Researcher: The target is protein S100-B, with the sequence MSELEKAMVALIDVFHQYSGREGDKHKLKKSELKELINNELSHFLEEIKEQEVVDKVMETLDEDGDGECDFQEFMAFVAMVTTACHEFFEHE

The starting nanobody, numbered sequentially rather than by an antibody scheme, is QVQLQESGGGLVQPGGSLRLSCAASGSDGPILAMGWYRQVPGKERELVATILMSGDTRFADSARGRFTISRGNAKNTVYLQMNNLKPEDTAVYYCWSYSLEKPNPGTWGQGTQVTVSS

Predicted structure:
């Protein structure tokens, strides 16, 4: 597998590790999303300690309004974080 | 929609120091990155420094060692401390932010003039 393909598999695996814990195993609850961010994105994002911040992140991602984050919404979130970090690494 | 307000620009002698500030407002989600670019008339904007939500920083080669970047306690303000300023640092300095919001996560400020001259 190419490096890009490996990265895509890693994204899928991480999503399922956190979504598979409770309830609908194909979606992330707020608590699961918070744990994913705090455990897997700590180099790019600050630790989320307050419920208010979790609520705002989920509200931004949850396009269908069901209060949970599906894989497509998770990938949109990853794209936003990656884009912010890309600006950080941009060459002149 | 996020709005950015820069301040702290001005006229300074070579070797002097300035501190630029940028305050973000209007964002309900976290700000994922903030930073500073500068532009000399007739040239493209160039990166000066960035800071991620995590606190990690990056600098352009021309700024490294002379400039520092930091965020305020509320995480919606960024500061650029510029030391040992040179005439080559003369430019309009623009604040930039990238926040978790749609459809327009990226925002530029209006700019603040920095002039380094004898």
């Amino acid at each position: 597998m190419s490096e890009l393909e490996k990265a895509m598999v890693a994204l899928i695996d991480v999503f399922h590790q956190y979504s598979g814990r409770e309830g609908d195993k194909h979606k992330l609850k707020k608590s699961e999303l918070k744990e994913l961010i705090n455990n897997e994105l700590s180099h790019f994002l600050e630790e989320i300690k307050e419920q208010e911040v979790v609520d705002k992140v989920m509200e931004t991602l949850d396009e269908d309004g069901d209060g949970e984050c599906d894989f497509q919404e998770f990938m949109a979130f990853v794209a936003m974080v990656t884009t912010a970090c890309h600006e950080f690494f941009e060459h002149e | 929609q996020v709005q950015l307000q820069e301040s702290g620009g001005g006229l300074v002698q070579p070797g002097g120091s300035l501190r630029l500030s940028c305050a973000a407002s209007g964002s309900d989600g976290p700000i994922l990155a903030m930073g500073w670019y500068r532009q000399v008339p007739g040239k493209e904007r160039e990166l000066v420094a960035t800071i991620l939500m995590s606190g990690d920083t990056r600098f352009a080669d021309s700024a490294r060692g002379r400039f520092t970047i930091s965020r305020g306690n509320a995480k919606n303000t960024v500061y650029l401390q510029m030391n040992n300023l040179k005439p080559e640092d003369t430019a309009v300095y623009y604040c930039w932010s990238y926040s978790l919001e749609k459809p327009n996560p990226g925002t530029w400020g209006q700019g603040t003039q920095v002039t380094v001259s004898s």

Modeller: All the structures and outcomes here are computed predictions, with no experimental check.

Researcher: What happens with aspartate in place of the binder's Ser27, in CDR1?

Modeller: The modelled interaction gets weaker, so the starting design remains the template. Neither design settles into a reliable pose, which leaves the comparison uncertain and unexplained by contacts.

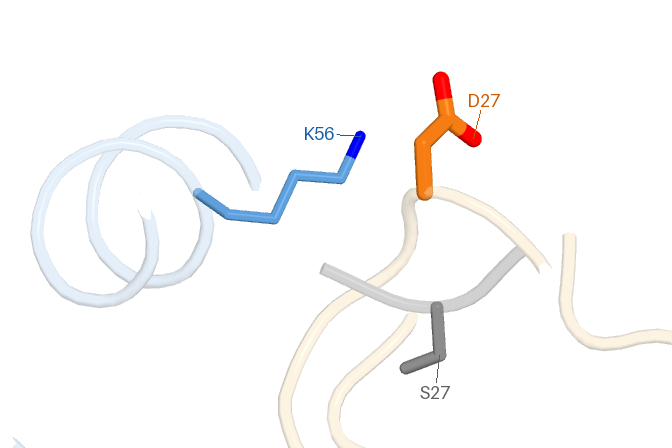
Aspartate in place of Ser27 with target Lys56, the old binder laid onto the new pose; close-ups show old side chains in gray, new ones in orange and target residues in blue. These views use one predicted model apiece and draw its polar contacts as dashes; the description keeps to bonds found in a majority of the models.

Researcher: What about glutamine in place of Pro30 and isoleucine in place of Ala33, both in CDR1, with methionine in place of Thr50 in CDR2?

Modeller: Together they are expected to enhance affinity, and this variant becomes the template. A defined pose appears. Ile33 rests against the target's Ala84 and Phe88, Met50 meets its Phe88 and His91, and Gln30 only grazes the region around its Leu45 and Val53. Added hydrophobic surface may anchor the binder, but no single replacement can be credited.

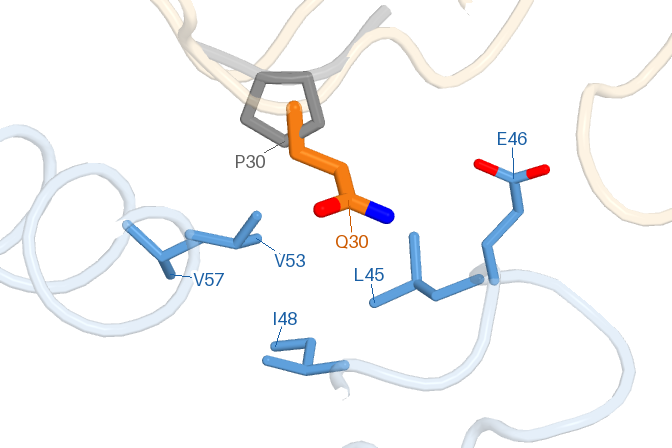
Glutamine in place of Pro30, with target Leu45, Glu46, Ile48, Val53 and Val57.

Researcher: And phenylalanine in place of Arg58, in CDR2?

Modeller: Predicted affinity falls sharply, so Arg58 stays. It lies against the target's Phe88 and Phe89 and forms a salt bridge with its Glu92, whereas the variant has no dependable pose. Phenylalanine offers packing surface but no charge or hydrogen bond donors, which this acidic tail probably needs.

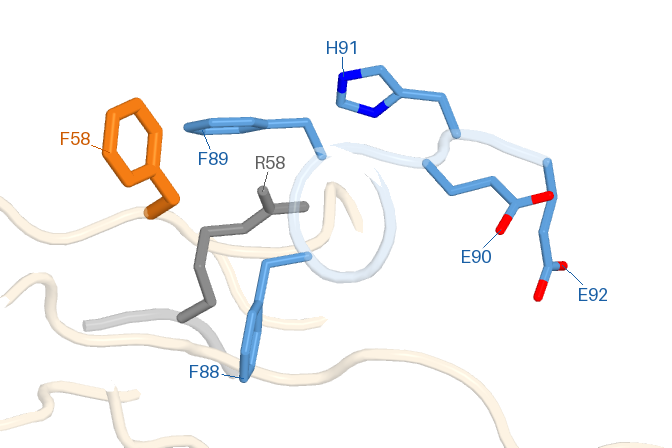
Phenylalanine in place of Arg58, with target residues Phe88 through Glu92.

Researcher: How does arginine in place of Tyr98 fare, in CDR3?

Modeller: The modelled interaction gets stronger, and Arg98 joins the template. Tyrosine simply leans on the target's Thr83 and Ala84. Arginine keeps the Ala84 contact, hydrogen bonds to the Thr83 backbone and pairs with Glu87, so charge complementarity is a likely reason. The binder also shifts: its Leu52 gains the target's Cys85 and Phe89, while its Leu47 and Met50 leave His91.

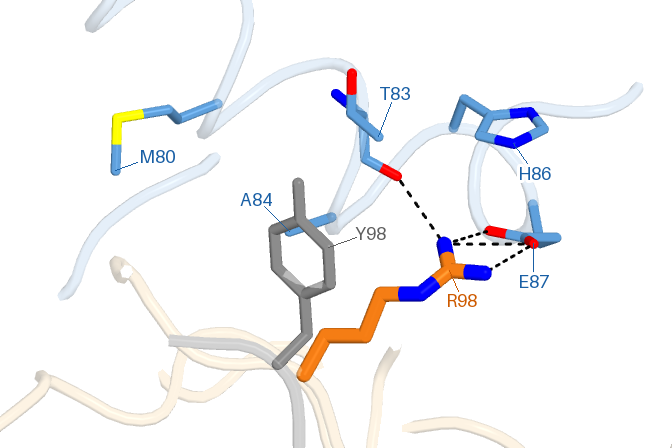
Arginine in place of Tyr98, with target Met80, Thr83, Ala84, His86 and Glu87.

Researcher: What does serine in place of Glu101 do in the same loop?

Modeller: It is expected to enhance affinity and is carried forward. Glutamate only brushes the target's Met80, and serine makes no lasting contact, so the benefit seems indirect. The binder's Lys102 gives up Met80 and a salt bridge with the target's Glu63, while its Pro103 settles on Met80 and Thr83 and its Leu100 reaches Thr60. Removing a negative charge near an acidic target may also help.

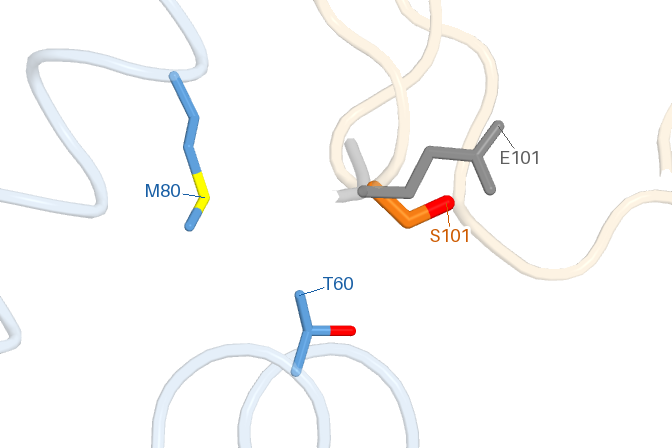
Serine in place of Glu101, with target Thr60 and Met80.

Researcher: Suppose we put phenylalanine in place of Arg98?

Modeller: The modelled interaction gets much weaker, and the template keeps arginine. The ring touches the target's Thr83 and Ala84, as tyrosine does, but the hydrogen bond and the Glu87 salt bridge vanish. The binder's Leu52 also loses the target's Cys85 and Phe89. Packing alone appears insufficient at position 98.

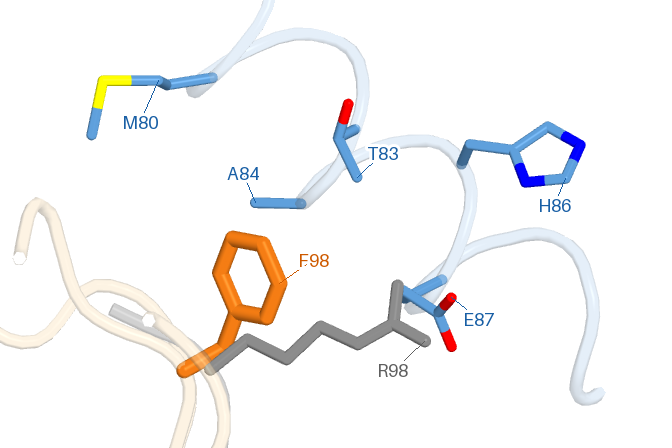
Phenylalanine in place of Arg98, with target Met80, Thr83, Ala84, His86 and Glu87.

Researcher: And tyrosine in place of Ser54, in CDR2?

Modeller: That is expected to reduce affinity greatly, so it is dropped. Serine sits against the target's His43 and Leu45 and hydrogen bonds to the His43 backbone. With tyrosine, no convincing pose emerges, perhaps because the ring has no room so close to this target loop.

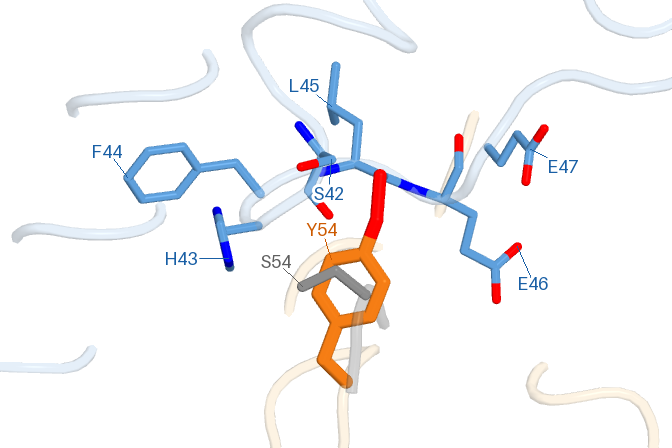
Tyrosine in place of Ser54, with target residues Ser42 through Glu47.

Researcher: What about tyrosine in place of Trp96, in CDR3?

Modeller: The modelled interaction weakens greatly, and Trp96 stays. Tryptophan hardly reaches the target's Ala84 and Glu87, while tyrosine packs against Glu87 and hydrogen bonds to it. However, the binder's Arg98 loses its bond to the target's Thr83, Leu100 leaves Thr60, and Pro103 yields Met80 to Lys102. Tryptophan may support the loop's shape, which could be worth more than one new bond.

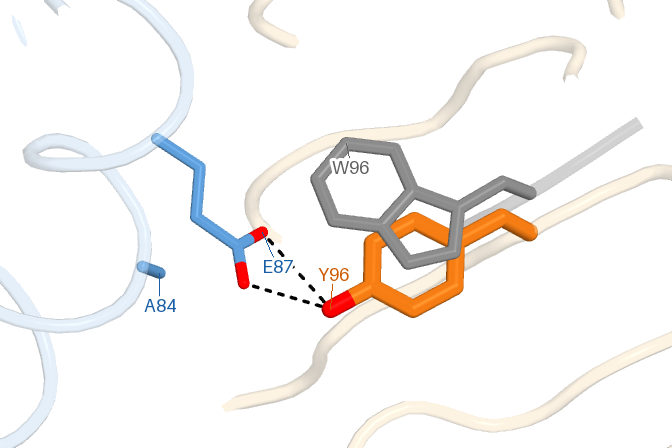
Tyrosine in place of Trp96, with target Ala84 and Glu87.

Researcher: How about glycine in place of Asn104, also in CDR3?

Modeller: Predicted affinity is essentially unchanged, and the template stays as it is. Asparagine rests on the target's Thr83, and glycine has no consistent contact, suggesting that this packing contributes little.

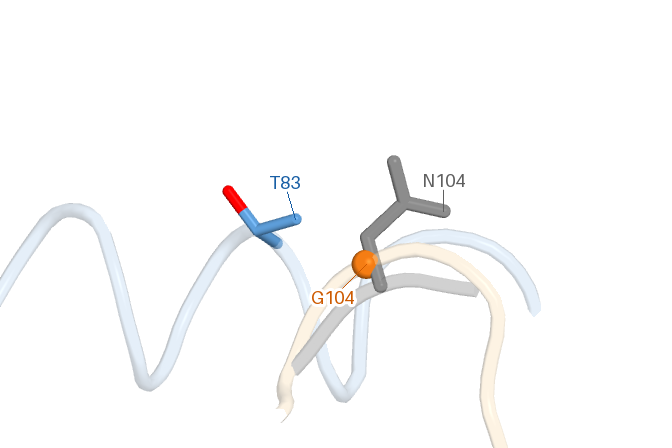
Glycine in place of Asn104, with target Thr83.

Researcher: What comes of combining leucine in place of Gln30, serine in place of Asp56 and tyrosine in place of Arg98?

Modeller: A large drop in affinity is expected, and none is kept. Leu30 gains packing on the target's Val57, and Ser56 touches its Phe88 as aspartate does. Tyr98 lacks arginine's hydrogen bond and salt bridge, and the binder's Leu32 and Ile33 lose the target's Leu45 and Phe88, respectively. The other variants at position 98 make losing arginine a plausible cause, though the three effects cannot be separated.

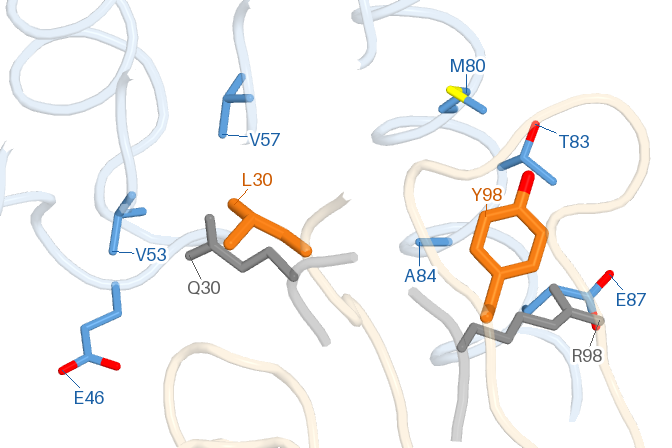
Tyrosine in place of Arg98 and leucine in place of Gln30, with target Glu46, Val53, Val57, Met80, Thr83, Ala84 and Glu87.

Researcher: And valine in place of Leu100, in CDR3?

Modeller: The modelled interaction becomes far weaker, so leucine remains. It fits among the target's Val57, Thr60, Phe77 and Met80, a largely hydrophobic patch, whereas valine keeps only Thr60. The binder's Pro103 also lifts off the target's Met80, Thr83 and Ala84. Valine is probably too short to seat the loop.

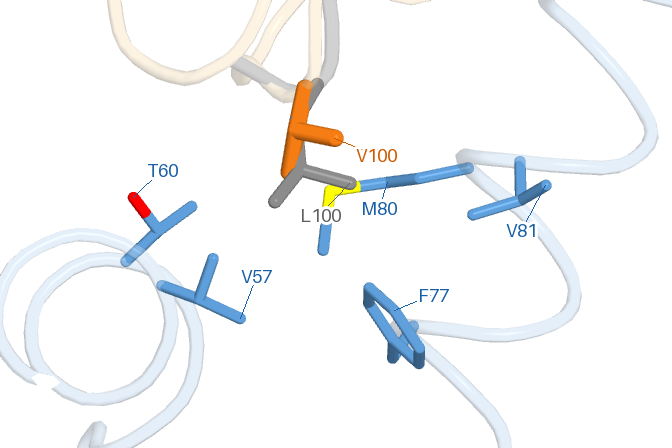
Valine in place of Leu100, with target Val57, Thr60, Phe77, Met80 and Val81.

Researcher: What about glutamate in place of Leu100?

Modeller: It is expected to reduce affinity severely and is set aside. The pose becomes unreliable. Burying a carboxylate in leucine's nonpolar patch would mean stripping away its water with little in return.

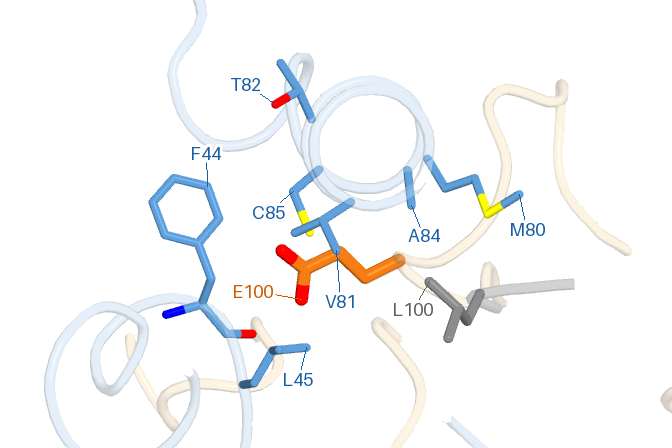
Glutamate in place of Leu100, the variant laid onto the earlier design's pose, with target Phe44, Leu45, Met80, Val81, Thr82, Ala84 and Cys85.

Researcher: And lysine in place of Leu100?

Modeller: Here too the modelled interaction gets much weaker, with no trustworthy pose, and Leu100 stays. Lysine has length but ends in a charge. Taken together, these variants suggest that the site needs both reach and nonpolar character.

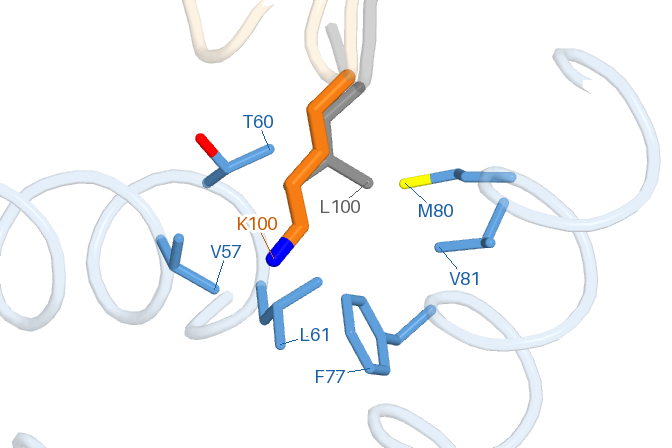
Lysine in place of Leu100, the variant laid onto the earlier design's pose, with target Val57, Thr60, Leu61, Phe77, Met80 and Val81.

Researcher: How does methionine in place of Leu32 do, in CDR1?

Modeller: It is expected to reduce affinity, so the template keeps leucine. Both touch the target's Leu45, Val81 and Ala84, and methionine adds Cys85. The contacts do not explain the loss, although a more flexible chain may cost more to hold still.

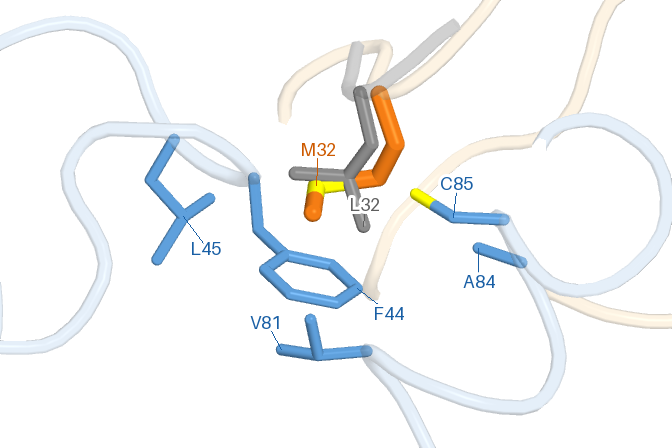
Methionine in place of Leu32, with target Phe44, Leu45, Val81, Ala84 and Cys85.

Researcher: What happens with valine in place of Ile33?

Modeller: The modelled interaction gets weaker, and isoleucine is retained. Ile33 presses on the target's Phe88, while valine, one carbon smaller, merely skims Ala84. In CDR3, Pro103 loses its target contacts and Lys102 returns to the target's Glu63 and Met80. That extra carbon may help position the whole binder.

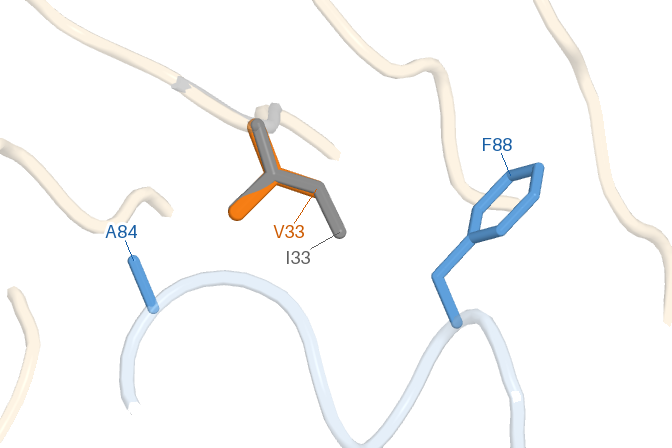
Valine in place of Ile33, with target Ala84 and Phe88.

Researcher: And serine in place of Leu52, in CDR2?

Modeller: Predicted affinity drops steeply, so Leu52 stays. Leucine nestles against the target's Cys85, Phe88 and Phe89, and the variant finds no reliable pose. A small polar side chain presumably leaves this hydrophobic cluster uncovered.

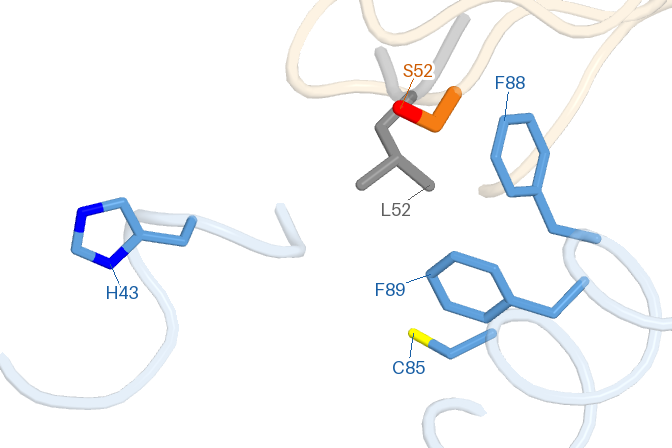
Serine in place of Leu52, with target His43, Cys85, Phe88 and Phe89.

Researcher: What about glycine in place of Ser54?

Modeller: The modelled interaction gets stronger, and Gly54 enters the template. Serine's packing and its hydrogen bond to the target's His43 disappear, leaving only light contact along the loop from Ser42 to Glu46. Meanwhile the binder's Ile33 gains the target's Cys85. Considering the tyrosine variant too, minimal bulk seems to matter more here than the hydrogen bond.

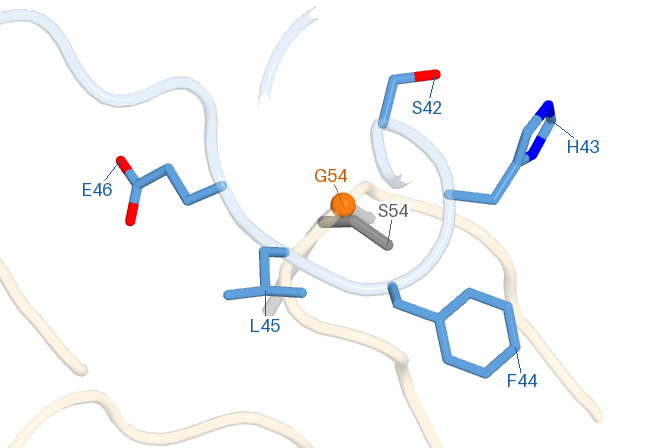
Glycine in place of Ser54, with target residues Ser42 through Glu46.

Researcher: What does aspartate in place of Ser27 do on this template?

Modeller: The modelled interaction is about the same, and the replacement is not adopted. Serine has no stable contact, while aspartate forms a salt bridge with the target's Lys56. A charge pair at the edge of an interface may gain little over interacting with water.

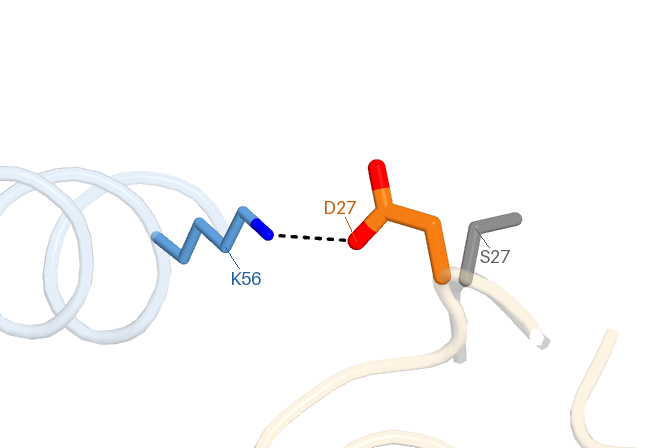
Aspartate in place of Ser27, with target Lys56.

Researcher: And histidine in place of Ile33?

Modeller: It is expected to reduce affinity substantially, so Ile33 remains. Isoleucine lies against the target's Cys85 and Phe88, while the histidine variant has no well-defined pose. A flat, polar ring probably suits that nonpolar space poorly.

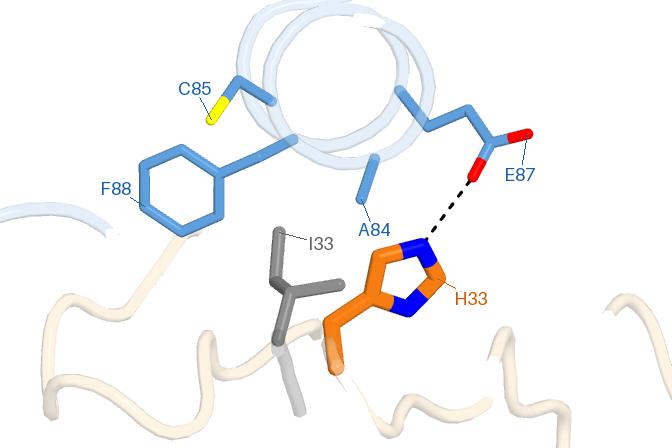
Histidine in place of Ile33, with target Ala84, Cys85, Glu87 and Phe88.

Researcher: Which design comes out best overall?

Modeller: The one carrying Gln30, Ile33, Met50, Gly54, Arg98 and Ser101. Its modelled interaction is far stronger than the starting design's, though the predicted interface is only moderately certain. Its sequence is QVQLQESGGGLVQPGGSLRLSCAASGSDGQILIMGWYRQVPGKERELVAMILMGGDTRFADSARGRFTISRGNAKNTVYLQMNNLKPEDTAVYYCWSRSLSKPNPGTWGQGTQVTVSS

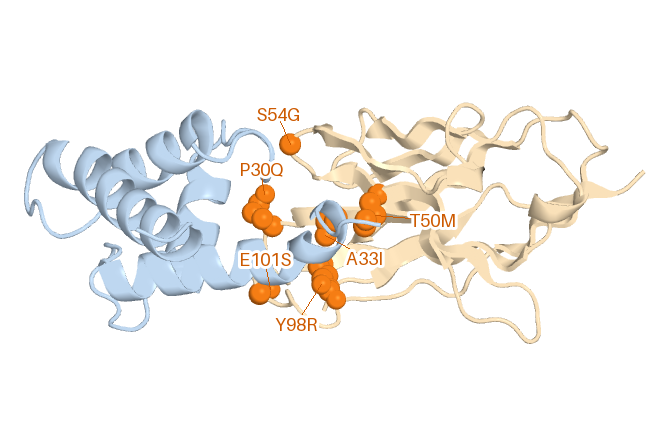
The whole final complex, with the target in pale blue, the binder in pale orange and side chains that differ from the start as orange spheres.

Researcher: So what does this target want from a binder?

Modeller: The predictions favor well-fitted hydrophobic side chains along the target's helix from Phe77 to Phe89. The binder's Leu100 covers Thr60, Phe77 and Met80, with Pro103 alongside on Met80, Thr83 and Ala84. Its Leu32 meets Leu45, Val81 and Ala84, while its Ile33, Met50 and Leu52 gather around Phe88.

They also favor arginines at the acidic end of that helix. The binder's Arg98 bonds to the target's Glu87 and Thr83 backbone, and its Arg58 to the backbone of Glu87, Phe88 and Glu90. On the other flank, the binder's Asp56 hydrogen bonds to the target's His43 and framework Arg71 pairs with Glu46, though neither is tested alone. Glycine is preferred at binder position 54, serine over glutamate at 101, and tryptophan over tyrosine at 96.

The predictions argue against aromatic rings at binder positions 54, 58 and 98, shorter or polar side chains at 33, 52 and 100, and methionine at 32. They give little reason to pursue an extra hydrogen bond or salt bridge if it comes at the expense of the hydrophobic packing.